Refining an antibody Fv against a sigma-70 region 2 protein

The starting design is an antibody Fv, with a heavy chain (HC) and a light chain (LC), seated on a helical surface of an RNA polymerase sigma-70 region 2 domain-containing protein from Bacillaceae.

Target sequence: MHIDKLLIERIQKRDTRALEELYDRYSSYLYNLIKRKTNDVKQIISLLKQLFQEIWQNPHHFLQEKYVSIALSNYCMKHL

Starting design: VH: EVQLVESGGGLVKPGGSLKLSCTASGFDFDIYSISWVRQTPEKRLEWVAFILEILGITYYPDTVKGRFTISRDNAENTLYLQMSSLKSEDTAIYYCARTRRGAFDYWGLGTTLTVSS VL: DIQMTQSPSSLSASLGGRVTITCKASQDESEYLAWYQHKPGKGPRLLIHYATRVQPGIPSRFSGSGSGRDYSFSISNLEPEDVATYYCLQSYRYASFGAGTKLELK

The two are predicted to dock like this:
């Protein structure tokens, strides 16, 4: 089972450590992904904060793609 | 290149206060969690503070909780550790360290705090 | 909190030799275990993360293994620059370090 899906499952069980681990895995990747579309650092930070709030509130939304990384990327591009 | 530079160490009497600084360069400071870690005279490494601002999270071990405060100024790429009610047990070299993937991947050279009568 | 029991506390070994250092966690832990090299007057240097993944720029003679509670770190083909203190770290949030292993050459 992919570690990212296990992290989402732990978040469904309200494990805050799993949210921190997921952030640590993806923050740099997502920051640079968003930076390709905008140079506004405050916008990038706001979007990352919004994303991780959504993961915490509705983690099952991030299990709909084959890979969690795709779900994260799609969220960032949709809400940019 | 990633750089972390600590400053503000010195000699303080028990019960005193001191503020350490750590200036970061070479990476996107705003998105990383950052910690303070200390090395005691016995050569033990001890984590003492953690901040991840994006998630609104700070953590401290019980040994320093209520006495130490971690903060950051993202506009100045600077991390702080405000220490009060200092004890002889707080004598150490203090490092700031960037956290990535469950590890401290870059560290500064440290700044020395001595708490002595 | 997870406690890390690191052994041995010191090692003496010959150039070209191989050493192994172990860390045991007080409870089962996922692969968020790291190994550090620390020399006086410098900051600690990350060698290995996720128990087995060697950091970029670190020689392949450094290796890590283990899972759950039992973790090992090895240096093969020992060189003079490997003289240092080595630490394991279980991290995320309430990070805890092993007590360290001082490596010396004979």

Numbering is sequential along each chain, and residues without an HC or LC label belong to the target. HC CDR2 sets nonpolar side chains against Tyr23, Ile45, Leu48 and Phe52, HC CDR1 leans on Tyr31, and HC CDR3 forms backbone hydrogen bonds with Asp24. The LC reaches Thr16, Glu20 and Glu21.

Each step alters the reference, meaning the best design so far. However plausible, the structures and binding effects here are computed, not measured.

1. HC Ile54 touches Tyr23, Ile45, Leu48 and Lys49, HC Arg100 grazes Asp24, and HC Arg101 has a backbone hydrogen bond to Asp24. What does HC I54V/R100H/R101F do? Prediction: a large predicted gain, and this becomes the reference. Valine keeps the same partners, histidine rests on Asp24, and phenylalanine retains the bond while lying against Asp24 and Arg25. The rings may cover this helix better, but no single replacement can be credited.

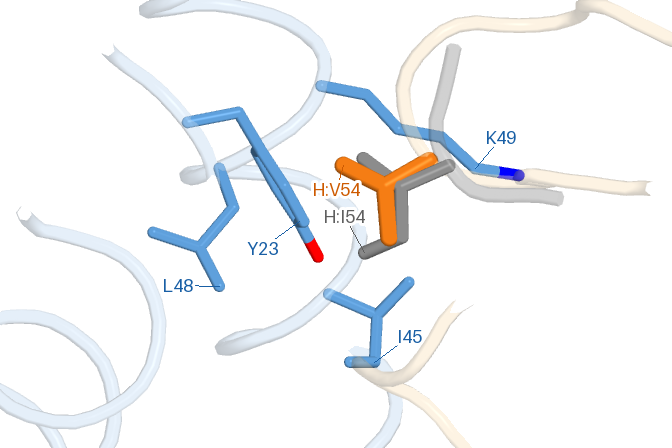
HC I54V with target Tyr23, Ile45, Leu48 and Lys49, showing the old side chain in gray, the new in orange and target residues in blue. In every panel, a dashed line is a polar contact in that particular model; some don't hold up in repeat predictions, and the text doesn't count them.

2. HC Leu52 rests on Tyr23. How does the polar replacement HC L52N fare? Prediction: predicted affinity rises, and the replacement is carried forward. Asparagine still touches Tyr23, while HC Ile57 loses contact with Glu20. These contacts do not explain the improvement.

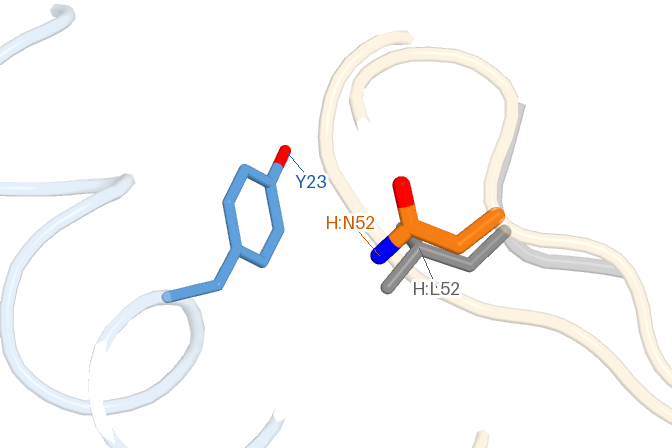
HC L52N beside target Tyr23.

3. HC Ile31 lies against Ser27, Ser28 and Tyr31, with a backbone hydrogen bond to Tyr23. What follows from HC I31N? Prediction: the design is much less likely to bind, by the model. Asparagine holds no lasting contact, and the Fv shifts. The nonpolar side chain probably helps seat this loop.

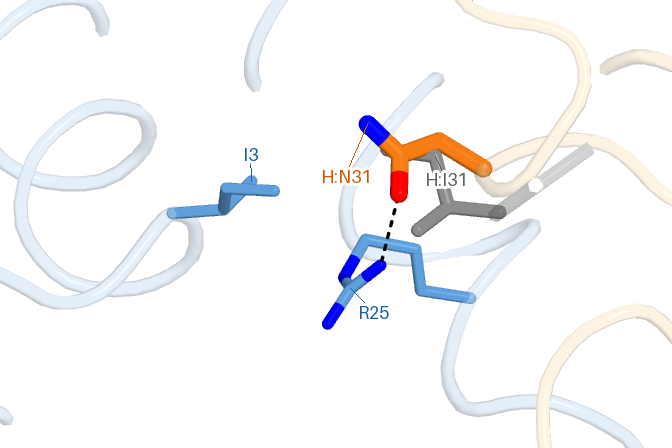
HC I31N with target Ile3 and Arg25, the old binder overlaid on the new pose.

4. HC Phe101 covers Glu21, Asp24 and Arg25 and has a backbone hydrogen bond to Asp24. What happens with the larger ring of HC F101W? Prediction: the predicted effect is negative. Tryptophan keeps only Arg25, although HC Ile57 and HC Tyr59 gain packing against Glu20. The indole may be too bulky to preserve the backbone bond.

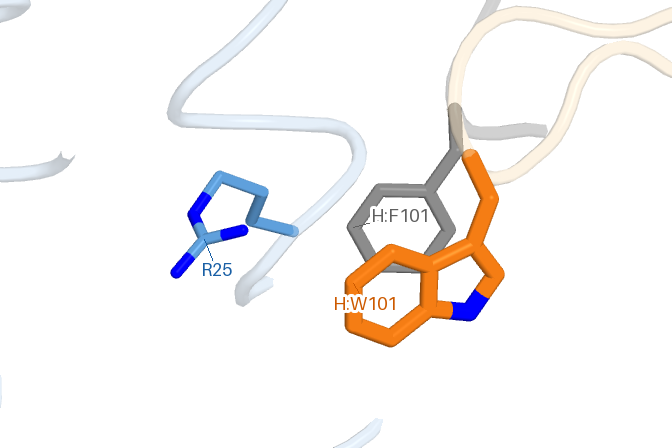
HC F101W with target Arg25, the old binder overlaid on the new pose.

5. HC Asp28 touches Tyr31, HC Tyr32 brushes Ser28, and HC Phe101 spans Glu21, Asp24 and Arg25. Where does HC D28V/Y32I/F101N lead? Prediction: predicted affinity is about unchanged, and the reference stays. Valine touches Tyr31, isoleucine skims Tyr23, and asparagine keeps only the backbone bond to Asp24. A ring at HC 101 thus seems dispensable, unless the other replacements compensate.

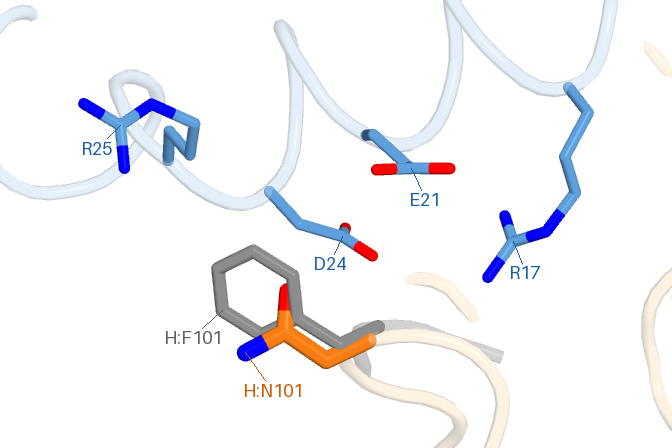
HC F101N with target Arg17, Glu21, Asp24 and Arg25.

6. HC His100 rests on Asp24, HC Gly102 grazes Arg17 and Asp24, and LC Tyr32 hydrogen-bonds to Arg10 and Glu21 while touching Arg17. What comes of HC H100R/G102M with LC Y32Q? Prediction: the set is predicted to destabilize the complex greatly. None of the new residues keeps a steady contact, the Fv moves, and hydrogen bonds to Glu20 and Asp24 disappear. Crowding by methionine and loss of the tyrosine are both possible causes.

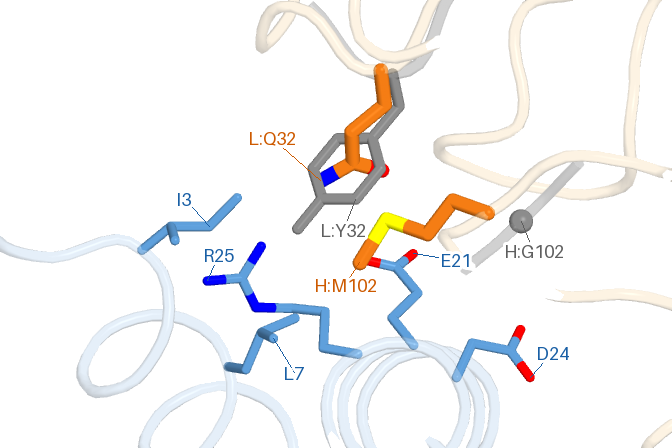
LC Y32Q and HC G102M with target Glu21, Asp24 and Arg25, the old binder overlaid on the new pose.

7. HC Leu55 nestles among Leu19, Glu20, Tyr23 and Phe52. How does this site respond to HC L55K? Prediction: a large predicted loss. The model cannot place the Fv with confidence. Although Glu20 offers an opposite charge, the mostly nonpolar surroundings probably disfavor lysine.

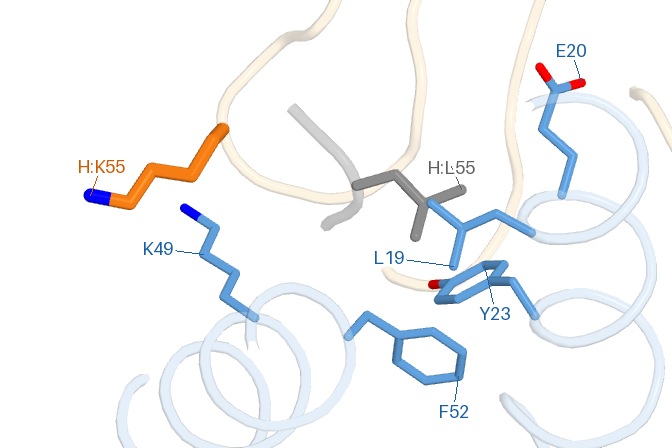
HC L55K overlaid on the earlier pose, with target Leu19, Glu20, Tyr23 and Phe52.

8. HC Ile31 meets Ser27, Ser28 and Tyr31. Does switching to its isomer, HC I31L, matter? Prediction: predicted affinity falls sharply. Leucine keeps Tyr31 and the backbone bond to Tyr23 but loses both serines. HC Phe101 leaves Glu21, while LC Tyr92 gains a backbone bond to Arg17. Together with step 3, this suggests that isoleucine's shape matters beyond its nonpolar character.

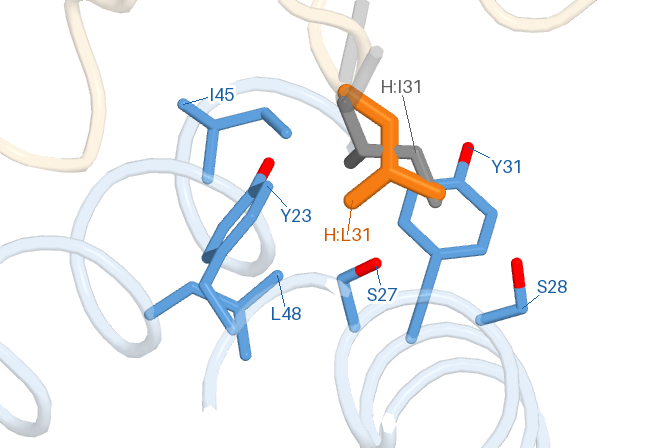
HC I31L with target Tyr23, Ser27, Ser28 and Tyr31.

9. LC Ser91 has a backbone hydrogen bond to Arg17. What is the effect of LC S91H? Prediction: by the model, binding becomes far less likely. Histidine finds no stable partner, HC Tyr59 loses its bond to Glu20, and HC Phe101 leaves Glu21. The larger side chain may disturb how the loops of both chains sit.

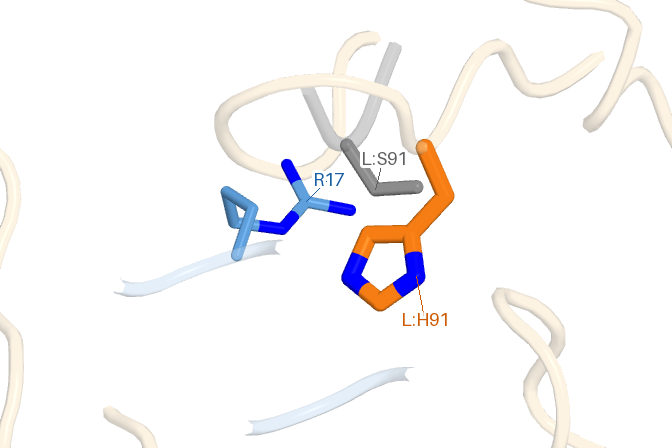
LC S91H with target Arg17.

10. LC Tyr92 only brushes Arg17. What if LC Y92F removes its hydroxyl? Prediction: the predicted effect is strongly negative. Phenylalanine actually makes fuller contact with Arg17, so the contacts leave this result unexplained.

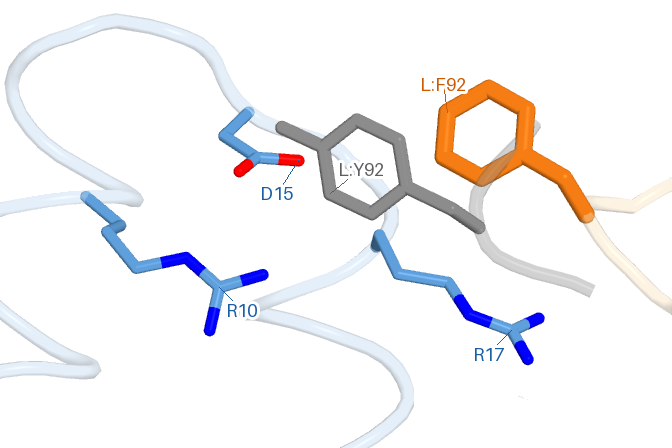
LC Y92F with target Arg10, Asp15 and Arg17.

11. HC Asp30 touches Ile45, HC Asn52 touches Tyr23, and HC Phe101 covers Glu21, Asp24 and Arg25. How does HC D30G/N52A/F101D compare? Prediction: predicted affinity falls steeply. Glycine scarcely reaches Ile45, alanine loses Tyr23, and aspartate keeps the backbone bond but brings its negative charge near Asp24. Repulsion and lost packing may both contribute.

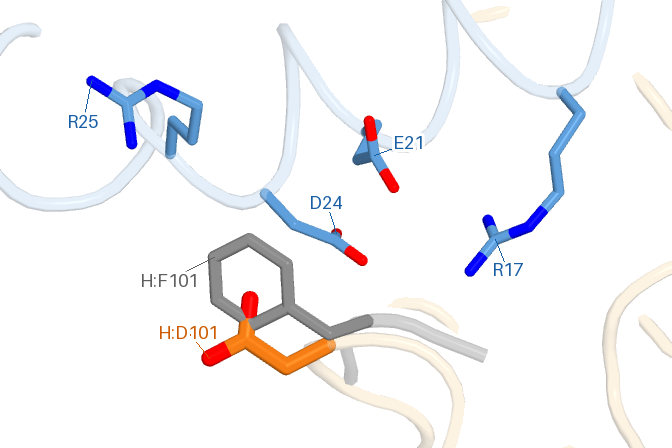
HC F101D with target Arg17, Glu21, Asp24 and Arg25.

12. HC Asp28 leans on Tyr31, HC Glu53 forms a salt bridge with Lys49, and HC Phe101 sits as before. What does HC D28L/E53Y/F101E bring? Prediction: the predicted loss is large. Leucine keeps Tyr31, tyrosine trades the salt bridge for packing on Lys49, and glutamate hardly reaches Asp24, which HC His100 also leaves. Poorer charge matching is a plausible cause, though the replacements cannot be separated.

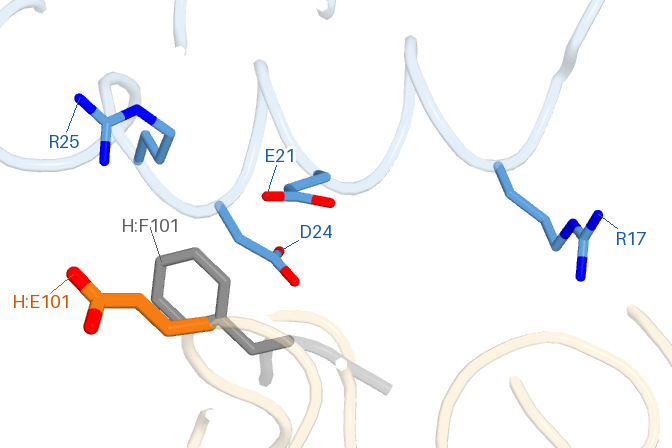
HC F101E with target Arg17, Glu21, Asp24 and Arg25.

13. HC Leu55 contacts Leu19, Glu20, Tyr23 and Phe52. What about an uncharged amide of similar size, HC L55N? Prediction: this is predicted to destabilize the complex severely. No reliable placement of the Fv emerges. Since lysine fares similarly, the site appears to need a nonpolar side chain.

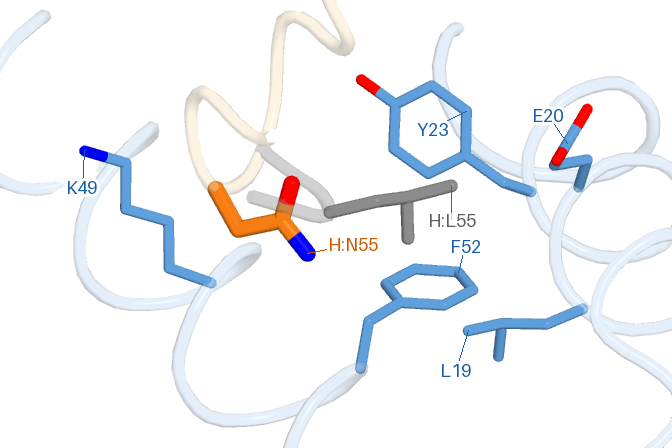
HC L55N overlaid on the earlier pose, with target Leu19, Glu20, Tyr23 and Phe52.

14. HC Tyr59 hydrogen-bonds to Glu20. What happens when HC Y59R puts a positive charge there? Prediction: the model makes binding much less likely. Arginine forms salt bridges with Glu20 and Asp24, but the Fv shifts, taking HC Ile31 from Tyr23 and Ser27 toward Val41, Lys42 and Ile45. The new charge pairs seem to come at the expense of the fit elsewhere.

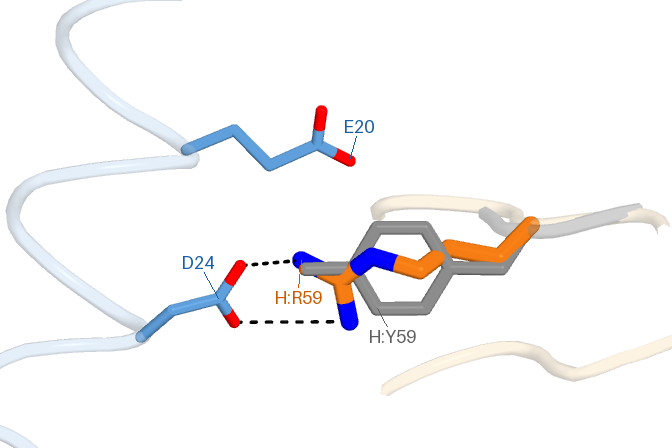
HC Y59R with target Glu20 and Asp24, the old binder overlaid on the new pose.

15. HC Asp28 rests against Tyr31. How does HC D28H fare? Prediction: the predicted effect is positive, and this becomes the reference. Histidine touches the same residue. Its ring may suit the tyrosine better than a carboxylate does, though the contacts alone do not show why.

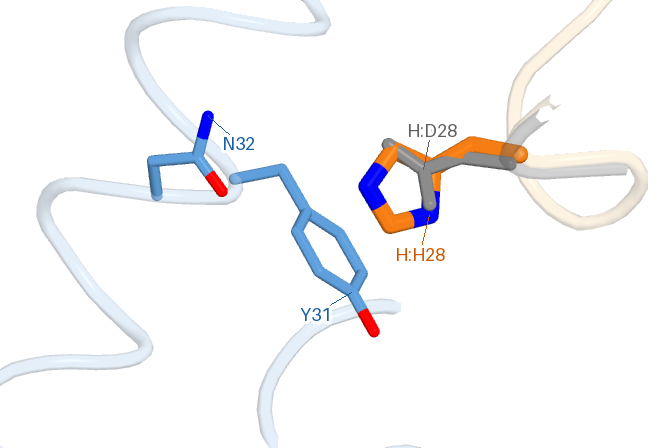
HC D28H with target Tyr31 and Asn32.

16. LC Arg93 bonds to Thr16 and Glu20 in the starting design but has no lasting contact in the reference. Does LC R93K make a difference? Prediction: the predicted effect is roughly neutral, and the reference stands. Lysine also lacks a steady partner, consistent with a position that now contributes little directly.

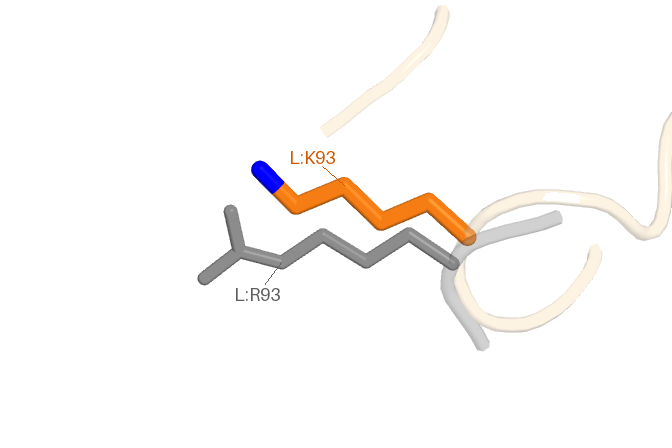
LC R93K, with no target residue near enough to draw.

17. HC Val54 lies against Tyr23, Leu48 and Lys49. What results from HC V54E? Prediction: a large predicted loss. Glutamate hydrogen-bonds to Tyr23 and touches Tyr23 and Ile45, but leaves Leu48 and Lys49. The bond probably cannot repay the cost of placing a charge on this largely nonpolar patch.

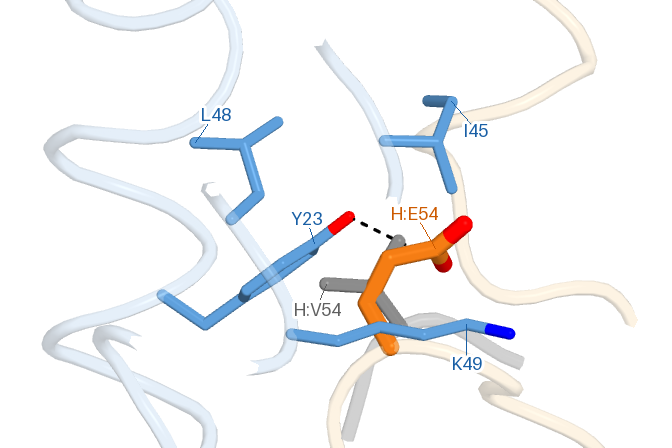
HC V54E with target Tyr23, Ile45, Leu48 and Lys49.

The best design overall is that of step 15, carrying HC D28H/L52N/I54V/R100H/R101F with the LC unchanged. It shows a large predicted gain over the start, and its interface is modelled with confidence.

Final design: VH: EVQLVESGGGLVKPGGSLKLSCTASGFHFDIYSISWVRQTPEKRLEWVAFINEVLGITYYPDTVKGRFTISRDNAENTLYLQMSSLKSEDTAIYYCARTHFGAFDYWGLGTTLTVSS VL: DIQMTQSPSSLSASLGGRVTITCKASQDESEYLAWYQHKPGKGPRLLIHYATRVQPGIPSRFSGSGSGRDYSFSISNLEPEDVATYYCLQSYRYASFGAGTKLELK

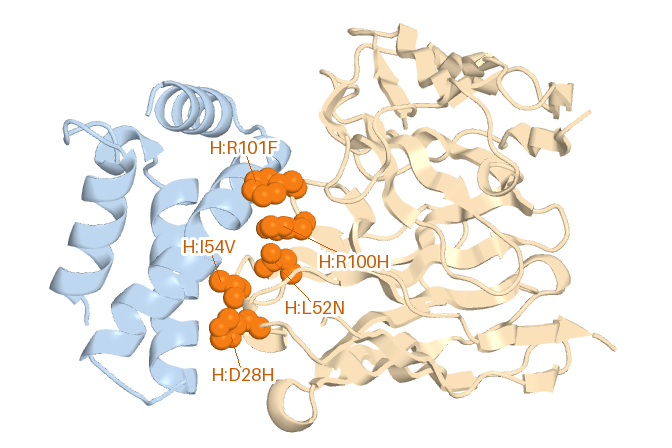
The final complex, with the target pale blue, the binder pale orange and side chains that differ from the start as orange spheres.

Against this target, the predictions favor closely fitting nonpolar side chains around Tyr23 and Tyr31: isoleucine specifically at HC 31, valine at HC 54 and leucine at HC 55. Beside them, they prefer histidine at HC 28 and asparagine at HC 52. Over Asp24, they favor HC His100 with an uncharged HC 101 that preserves the backbone bond, such as phenylalanine. Polar contacts complete the modelled interface, pairing HC Glu53 with Lys49, HC Tyr59 with Glu20, LC Tyr32 with Arg10 and LC Tyr50 with Glu21.

The predictions argue against polar or charged side chains at HC 31, 54 and 55, tryptophan at HC 101 and arginine at HC 59. Acidic residues at HC 101 are also suspect, though tried only alongside other replacements. Keeping LC Ser91 and LC Tyr92 is favored too, despite their sparse contact with the target.